# Fitting a nanobody to a CENP-V/GFA domain

How does a binder cover greasy side chains when polar and charged ones lie all around them? That was the problem posed by this site on a CENP-V/GFA domain-containing protein from Hypocreomycetidae fungi. Its strands displayed aromatic and aliphatic groups, while the neighboring loops mixed prolines with residues that need water or a hydrogen-bond partner.

Target sequence: MDPNNVPYECYCHCGATAFKIHHPALKSTTSKPPAPVLSCDCSICAINGYLLIYVFRDQVEFIRGWDDLKNYEFASKTRDHKFCGVCGTSVAIDYRGLLKAGDVIGVNARVIQGVDIKTLNLEVFDGKAYQAQYNRQHK

Starting nanobody: EVQLVESGGGVVQPGGSLRLSCVASRIFEGGFFMAWYRQTPGNQRDWLATIKGGGSTEYADSVKGRFTVSRDNAKNTVYLQMNSLRPEDTALYYCRDLLFGYWGQGTLVTVSS

Co-folded model of the target and the binder:
């Protein structure tokens, strides 16, 4: 775990799911630049409004409700798009340990407390091209 | 566990050049957002340059035109080419993965006669 990461509290709208993460600072401080937040343009991310940051699973403190989240899978079914079954919040993408970078969770920055979405360092990720290539490789 | 290892530091005369390397152990595409920083004793780490996932770059005004950041995706390596070095460039140089927040251990650059 990088000791310079900042703690963030996360919860869905109804609060049934809550967890804490450590991640580089998402807003401007004395450390430039702030960590990027990826705005993926693939269909599921665009429809669900995902703004993605990434943490390793061992950097997450699960407080409640994670195992109760509902999973949506499509195409290759290699990742779980987790949403709250009570309030519908799109919470995270669990890559199920299948990314080459390791056991990564993509957290929707919209569930992070104390963060103004309008001030995030947004970077567009070409998720359409990635998803199209992935689908061709897996039918 | 992403590990970043910087290398290429050393002693160089004013006006000289040096190329630093940062090898990432697990970044499949070379760590989408990598940055270089430097630090002198008693001071905060100063941002120098960033290379983004698409290859675009940004530079601090203090090094613009003298330093160039680049990446070799096949080697999971990011470089900092430092030209026209000055004594005030003497520092410990770090690379950082901006997506996960990992730092390397640093490589020392000394610019002196």
């Amino acid at each position: 775990m990088d000791p310079n990461n900042v703690p963030y509290e996360c919860y869905c709208h109804c609060g049934a799911t809550a967890f804490k993460i450590h991640h580089p600072a998402l807003k401007s401080t004395t450390s430039k630049p702030p960590a990027p937040v990826l705005s993926c343009d693939c269909s599921i991310c665009a429809i669900n409004g995902y703004l993605l940051i990434y943490v390793f699973r061992d950097q997450v403190e699960f407080i409640r409700g994670w195992d109760d989240l509902k999973n949506y899978e499509f195409a290759s079914k290699t990742r779980d798009h987790k949403f709250c079954g009570v309030c519908g919040t799109s919470v995270a993408i669990d890559y199920r340990g299948l990314l080459k970078a390791g056991d990564v969770i993509g957290v929707n920055a919209r569930v992070i407390q104390g963060v103004d979405i309008k001030t995030l360092n947004l970077e567009v990720f070409d998720g359409k091209a990635y998803q199209a290539q992935y689908n061709r490789q897996h039918k | 566990e992403v590990q970043l290892v910087e290398s290429g530091g050393g002693v160089v005369q004013p006006g000289g050049s040096l190329r630093l390397s940062c090898v990432a152990s697990r970044i499949f595409e070379g760590g989408f957002f990598m940055a270089w920083y430097r630090q002198t004793p008693g001071n905060q780490r100063d941002w120098l340059a960033t290379i983004k996932g698409g290859g675009s770059t940004e530079y601090a005004d203090s090094v613009k035109g003298r330093f160039t950041v680049s990446r070799d995706n096949a080697k999971n390596t990011v470089y900092l080419q430092m030209n026209s070095l000055r004594p005030e460039d003497t520092a410990l140089y770090y690379c950082r993965d901006l997506l996960f927040g990992y730092w390397g251990q640093g490589t020392l650059v000394t610019v002196s006669s």

Every structure here, and every gain, loss or tie, was estimated by computation rather than measured. Residues are numbered sequentially along each chain, without an antibody numbering scheme. A script chose the substitutions, and each mutant was compared with the parent sequence, meaning the best design up to that point.

1. L99N/F100S changed adjacent residues in the nanobody's CDR3. Leu99 had hydrogen-bonded through its backbone to target His23, and Phe100 had rested on target Tyr54, Phe56 and Val104. The mutant ranked far worse. Asn99 kept the backbone bond, but the pose shifted, and Ser100 held only Phe56 of that patch while making a backbone hydrogen bond to target Asn5. Small polar side chains were probably poor cover for this surface.

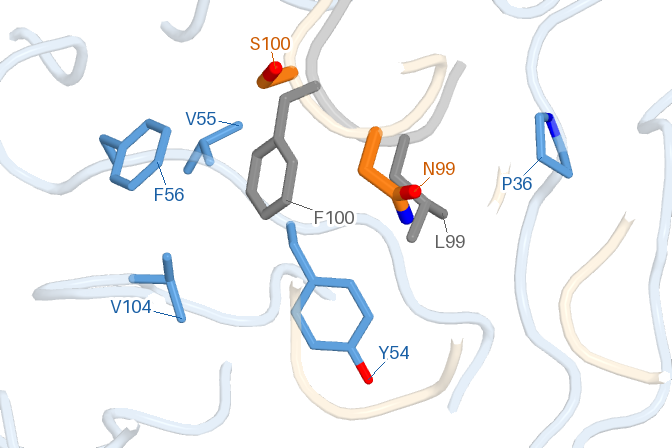
L99N/F100S near target Pro36, Tyr54, Phe56 and Val104, with old side chains in gray, new ones in orange and target residues in blue. These views use one predicted model apiece and draw its polar contacts as dashes; the description keeps to bonds found in a majority of the models.

2. In K52H/Y102N, the residues replaced were CDR2 Lys52, which formed a salt bridge with target Glu123, and CDR3 Tyr102, which lay against target Phe56. The predicted effect was negative. His52 reached Glu123 with a hydrogen bond, Asn102 found no lasting partner, and the backbone bond to target His23 disappeared. Giving up a charge pair may have mattered, though the substitutions were not tested separately.

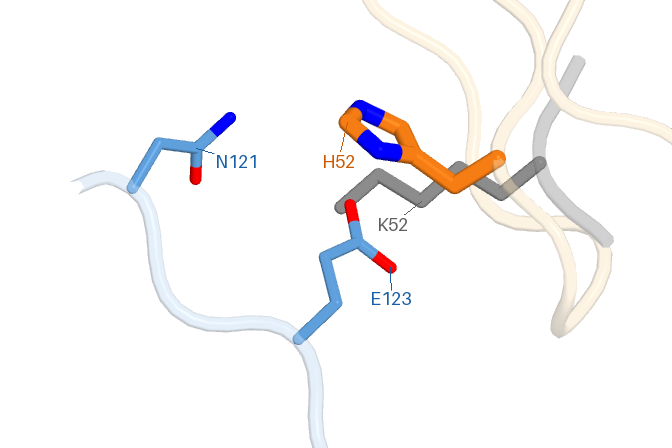
K52H beside target Asn121 and Glu123.

3. L98M/F100H replaced CDR3 Leu98, which touched target Pro36, together with Phe100 on its hydrophobic patch. This mutant was expected to be a weaker binder. Met98 still met Pro36, and His100 kept Tyr54 and Phe56 but lost Val104. The smaller, more polar ring may have suited the patch less well.

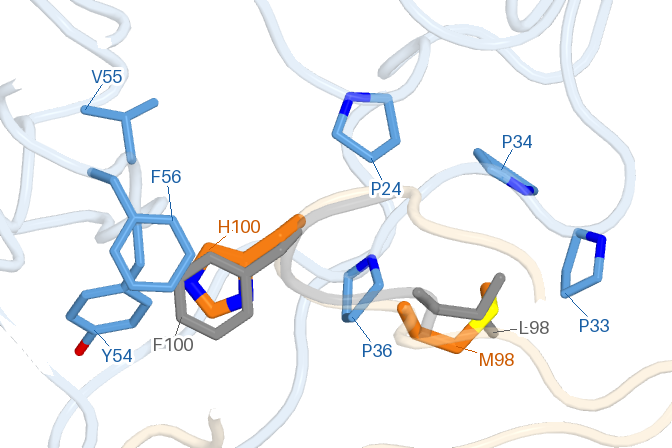
L98M/F100H near target Pro36, Tyr54 and Phe56.

4. L98T/G101P paired a change at the Pro36 contact with one at CDR3 Gly101, which only grazed target Asp2, Asn5 and Pro24. It ranked far below the parent sequence. The complex could not be modelled reliably, so there were no new contacts to interpret. Glycine allows backbone angles that other residues resist, and the loop may have needed that freedom.

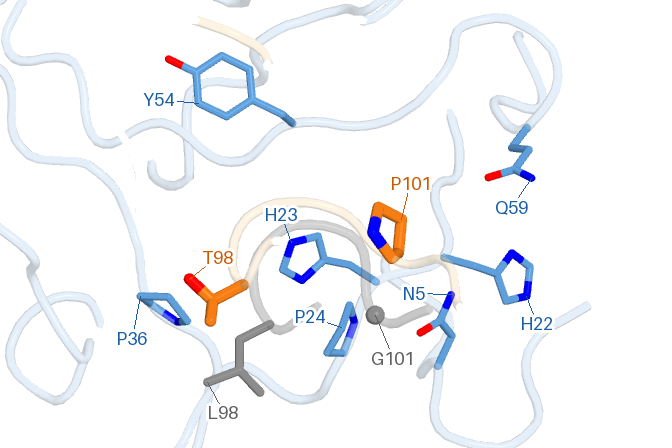
L98T/G101P with target Asn5, His23, Pro24 and Pro36.

5. F100W/G101W put tryptophans in place of both the ring covering target Tyr54, Phe56 and Val104 and the glycine next to it. The predicted effect was strongly negative. Again no dependable binding geometry emerged. Crowding or the loss of glycine could have been responsible.

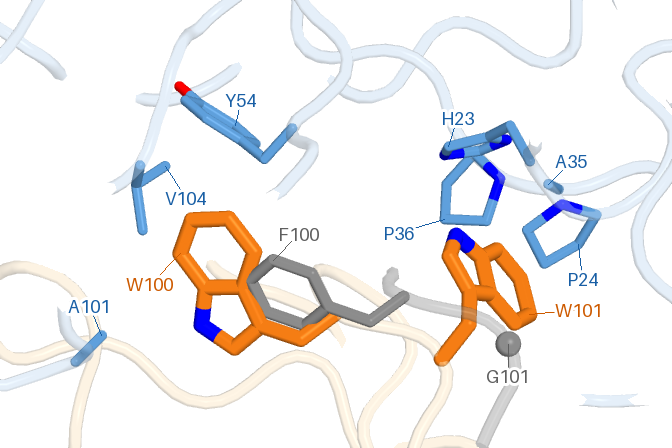
F100W/G101W with target Pro24, Tyr54, Ala101 and Val104.

6. With L98F/G101T, an aromatic ring replaced the leucine on target Pro36, and threonine replaced the glycine near target Pro24. A much weaker binder was predicted, and its placement was uncertain. Removing Gly101 was the common thread with the previous two mutants, although it never happened alone.

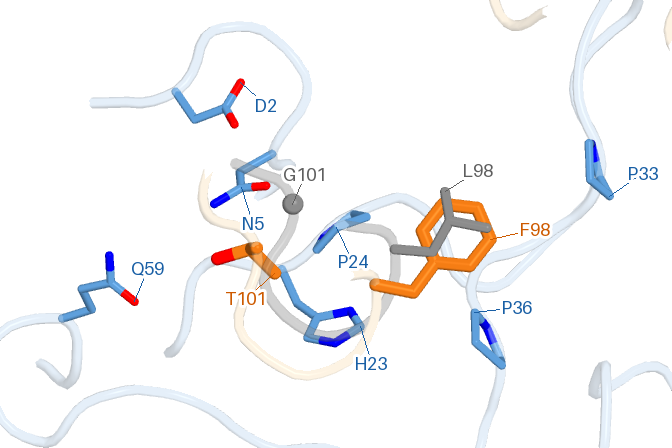
L98F/G101T near target Asp2, Asn5, Pro24 and Pro36.

7. Y102W enlarged the CDR3 ring that leaned on target Phe56. The ranking was essentially unchanged. Trp102 made the same contact, suggesting that there was room for a larger ring but little for it to gain.

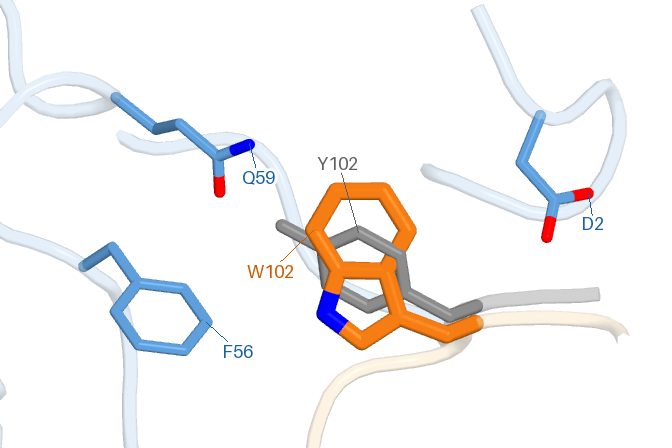
Y102W beside target Asp2, Phe56 and Gln59.

8. L99Y/Y102S added a ring at position 99, whose backbone bonded to target His23, and removed the one touching target Phe56. This mutant ranked better and became the parent sequence. Tyr99 kept the backbone bond and settled against target Pro36, while Ser102 had no persistent contact. Binder Phe100 also reached target Val55 and Ala101, and binder Arg26 bonded to the Ala101 backbone. Aromatic rings sit well on proline, which offers a plausible but unisolated explanation.

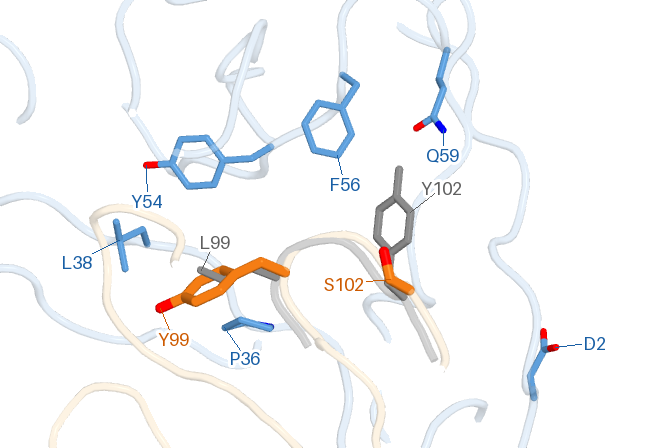
L99Y/Y102S with target Pro36, Leu38, Tyr54 and Phe56.

9. F28Y/G101S introduced hydroxyl groups at CDR1 Phe28, which touched target Tyr54 and Ala101, and at Gly101, which brushed target Asn5 and Pro24. The result ranked far worse. Ser101 hydrogen-bonded to target Asp2 and Asn5, but Tyr28 lost its hold, and binder Arg26 and Glu29 lost their bonds to the target backbone. The new polar contacts apparently could not make up for a disturbed CDR1 or the missing glycine.

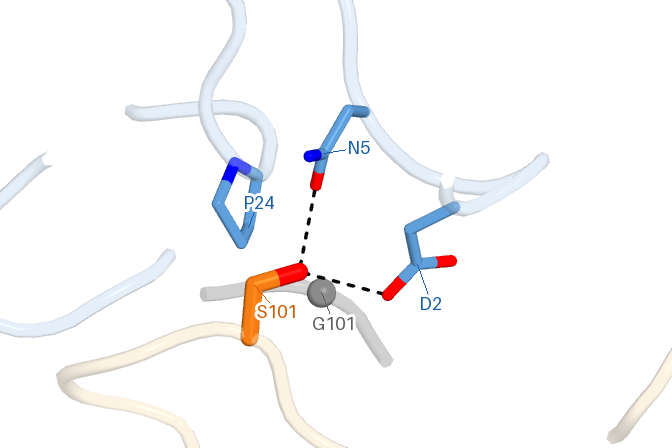
G101S beside target Asp2, Asn5 and Pro24.

10. G30F placed a phenyl ring at a CDR1 position that had made no consistent contact. The mutant was expected to be a stronger binder, and it became the parent sequence. Phe30 nestled among target Leu38, Tyr54, Tyr95, Leu99, Phe125 and Tyr130. This substitution came alone, so the improvement belonged to it, most likely because it filled a hydrophobic pocket that glycine had left vacant.

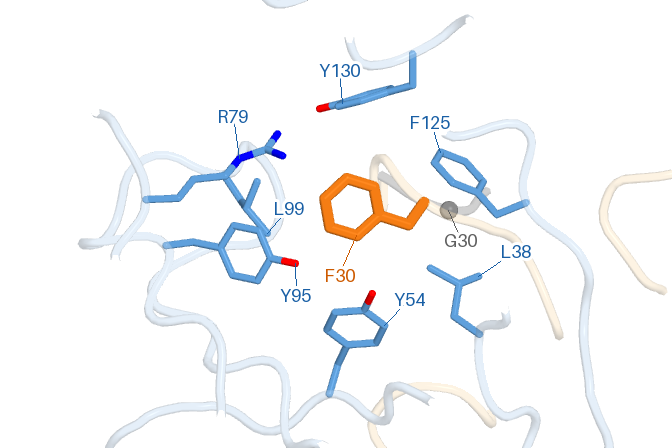
G30F among target Leu38, Tyr54, Tyr95, Leu99, Phe125 and Tyr130.

11. R96I/F100G altered two CDR3 residues. Arg96 had hydrogen-bonded to target Asn5 and the Asn4 backbone and touched Pro24, while Phe100 covered target Tyr54, Phe56, Ala101 and Val104. The predicted effect was large and negative. Ile96 made no stable contact, and Gly100 merely skimmed target Tyr54 and Gln59. A polar anchor and a hydrophobic one had gone together, and either loss could have been costly.

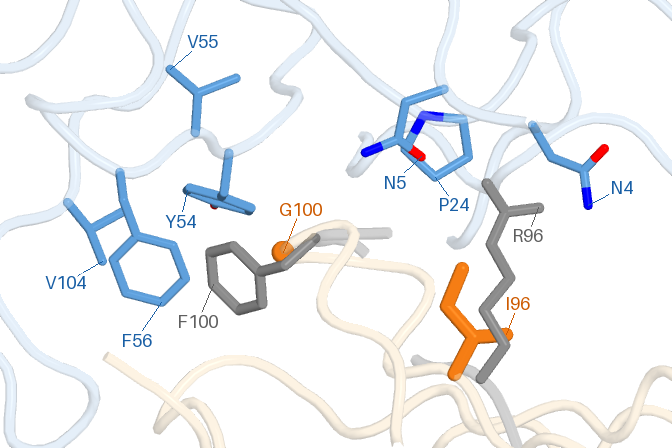
R96I/F100G with target Asn4, Asn5, Pro24, Tyr54, Phe56 and Val104.

12. F33V/L98E shrank CDR1 Phe33, which touched target Pro36 and Glu123, and put a charge in place of Leu98, by then against target Pro33. The predicted effect was neutral, and the parent sequence stayed. Val33 and Glu98 both contacted Pro36. These positions may have been tolerant, or the two effects may have cancelled.

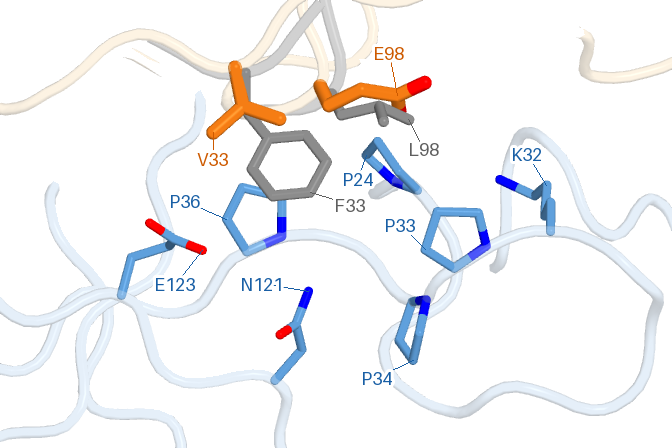
F33V/L98E near target Pro33, Pro36 and Glu123.

13. F28L/E58F replaced the CDR1 ring on target Tyr54 and a CDR2 glutamate with no regular target partner. It ranked better and took over as the parent sequence. Leu28 preserved the Tyr54 contact, and Phe58 lay against target Pro33. Binder Thr50 also met Pro33, Trp47 reached target Ser31, and Lys52 bonded to target Asn121. Better nonpolar coverage of this proline-rich loop was a likely reason, though Leu28 may have contributed.

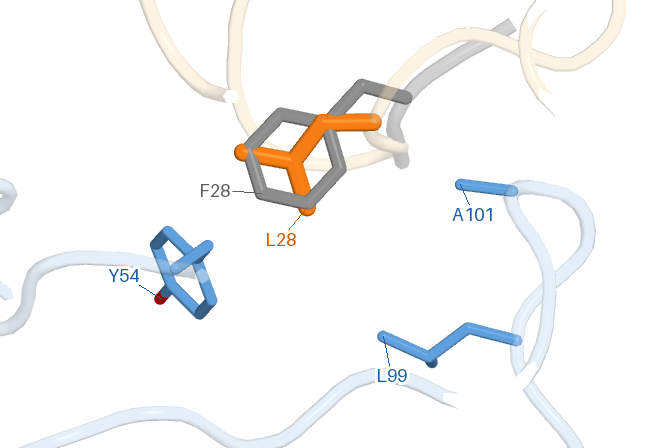
F28L with target Tyr54, Leu99 and Ala101.

14. R26K/Y99R changed CDR1 Arg26, which only lightly touched target Lys100 and Ala101, and Tyr99, which sat against target Pro36 and Tyr54. The mutant was expected to bind much more weakly. Lys26 had no steady partner, Arg99 made only glancing contact with target His23 and Tyr54, and binder Leu28 left Tyr54. A flexible, charged side chain was probably a poor substitute for a ring on that nonpolar surface.

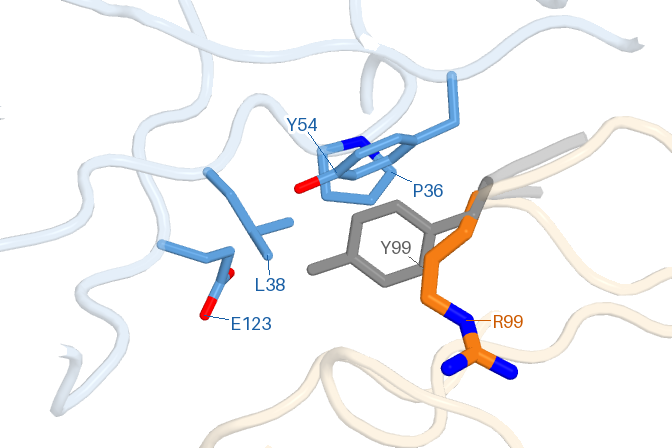
Y99R near target Pro36, Leu38, Tyr54 and Glu123.

15. R26L changed only the arginine at the edge of target Lys100 and Ala101. It ranked worse. Leu26 made closer contact with Lys100, yet binder Val2, Leu28 and Glu29 lost their contacts with target Phe56, Tyr54 and Leu99, respectively. Arginine may have helped to position CDR1, a role that its own faint contacts did not reveal.

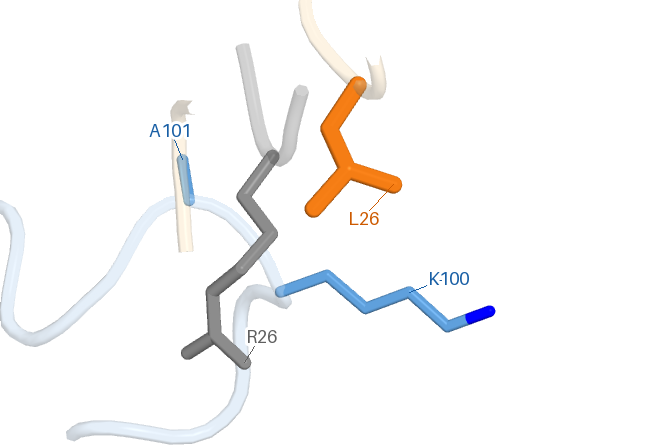
R26L beside target Lys100 and Ala101.

16. Y59G/L98Q replaced CDR2 Tyr59, which grazed target Ser31, and Leu98, now loosely touching target His23, Pro24, Ala35 and Pro36. The predicted effect was negative. Gly59 had no lasting contact, and Gln98 remained loose. Binder Trp47, Thr50 and Lys52 lost their contacts with target Ser31, Pro33 and Asn121, so Tyr59 may have been supporting that side of the nanobody.

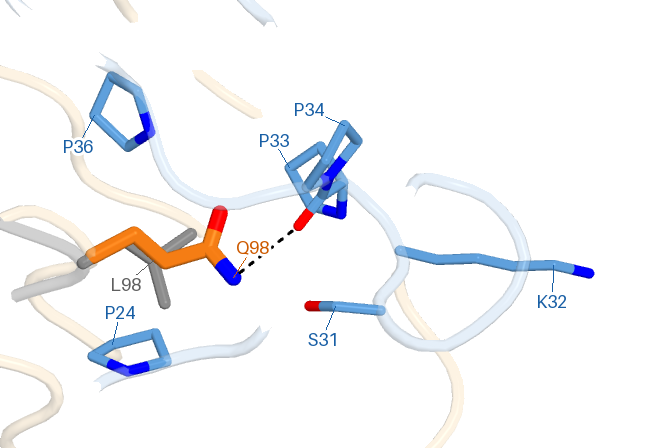
L98Q near target Pro24, Pro33, Pro34 and Pro36.

The best design overall was mutant 13, which carried F28L/G30F/E58F/L99Y/Y102S. It ranked far better than the starting nanobody, and its interface was predicted with confidence.

Final nanobody: EVQLVESGGGVVQPGGSLRLSCVASRILEFGFFMAWYRQTPGNQRDWLATIKGGGSTFYADSVKGRFTVSRDNAKNTVYLQMNSLRPEDTALYYCRDLYFGSWGQGTLVTVSS

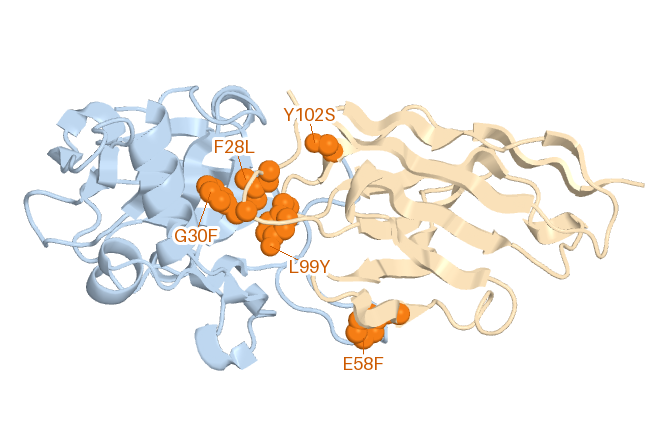
The final complex, with the target in pale blue, the nanobody in pale orange and the side chains that differ from the start as orange spheres.

For this target, the predictions favored hydrophobic coverage spread across all three CDRs. The clearest evidence was for binder Phe30, in the pocket lined by target Leu38, Tyr54, Tyr95, Leu99, Phe125 and Tyr130. Binder Phe100 covered target Tyr54, Phe56, Ala101 and Val104, and every mutant that replaced it ranked worse. Rings at binder positions 99 and 58 lay against target Pro36 and Pro33, and a nonpolar residue at 28 met Tyr54, although these were only tested in pairs.

Around that core, the favored design kept polar partners: binder Arg96 for target Asp2, Asn4 and Asn5, binder Lys52 for target Asn121, and binder Glu29 for the backbone of target Lys100. Binder position 102 appeared flexible in its requirements, and 33 and 98 tolerated at least one joint change. The predictions argued against small polar or charged side chains at binder positions 99 and 100, and against replacing Gly101, Arg26 or possibly Tyr59, even though those three had little direct contact with the target.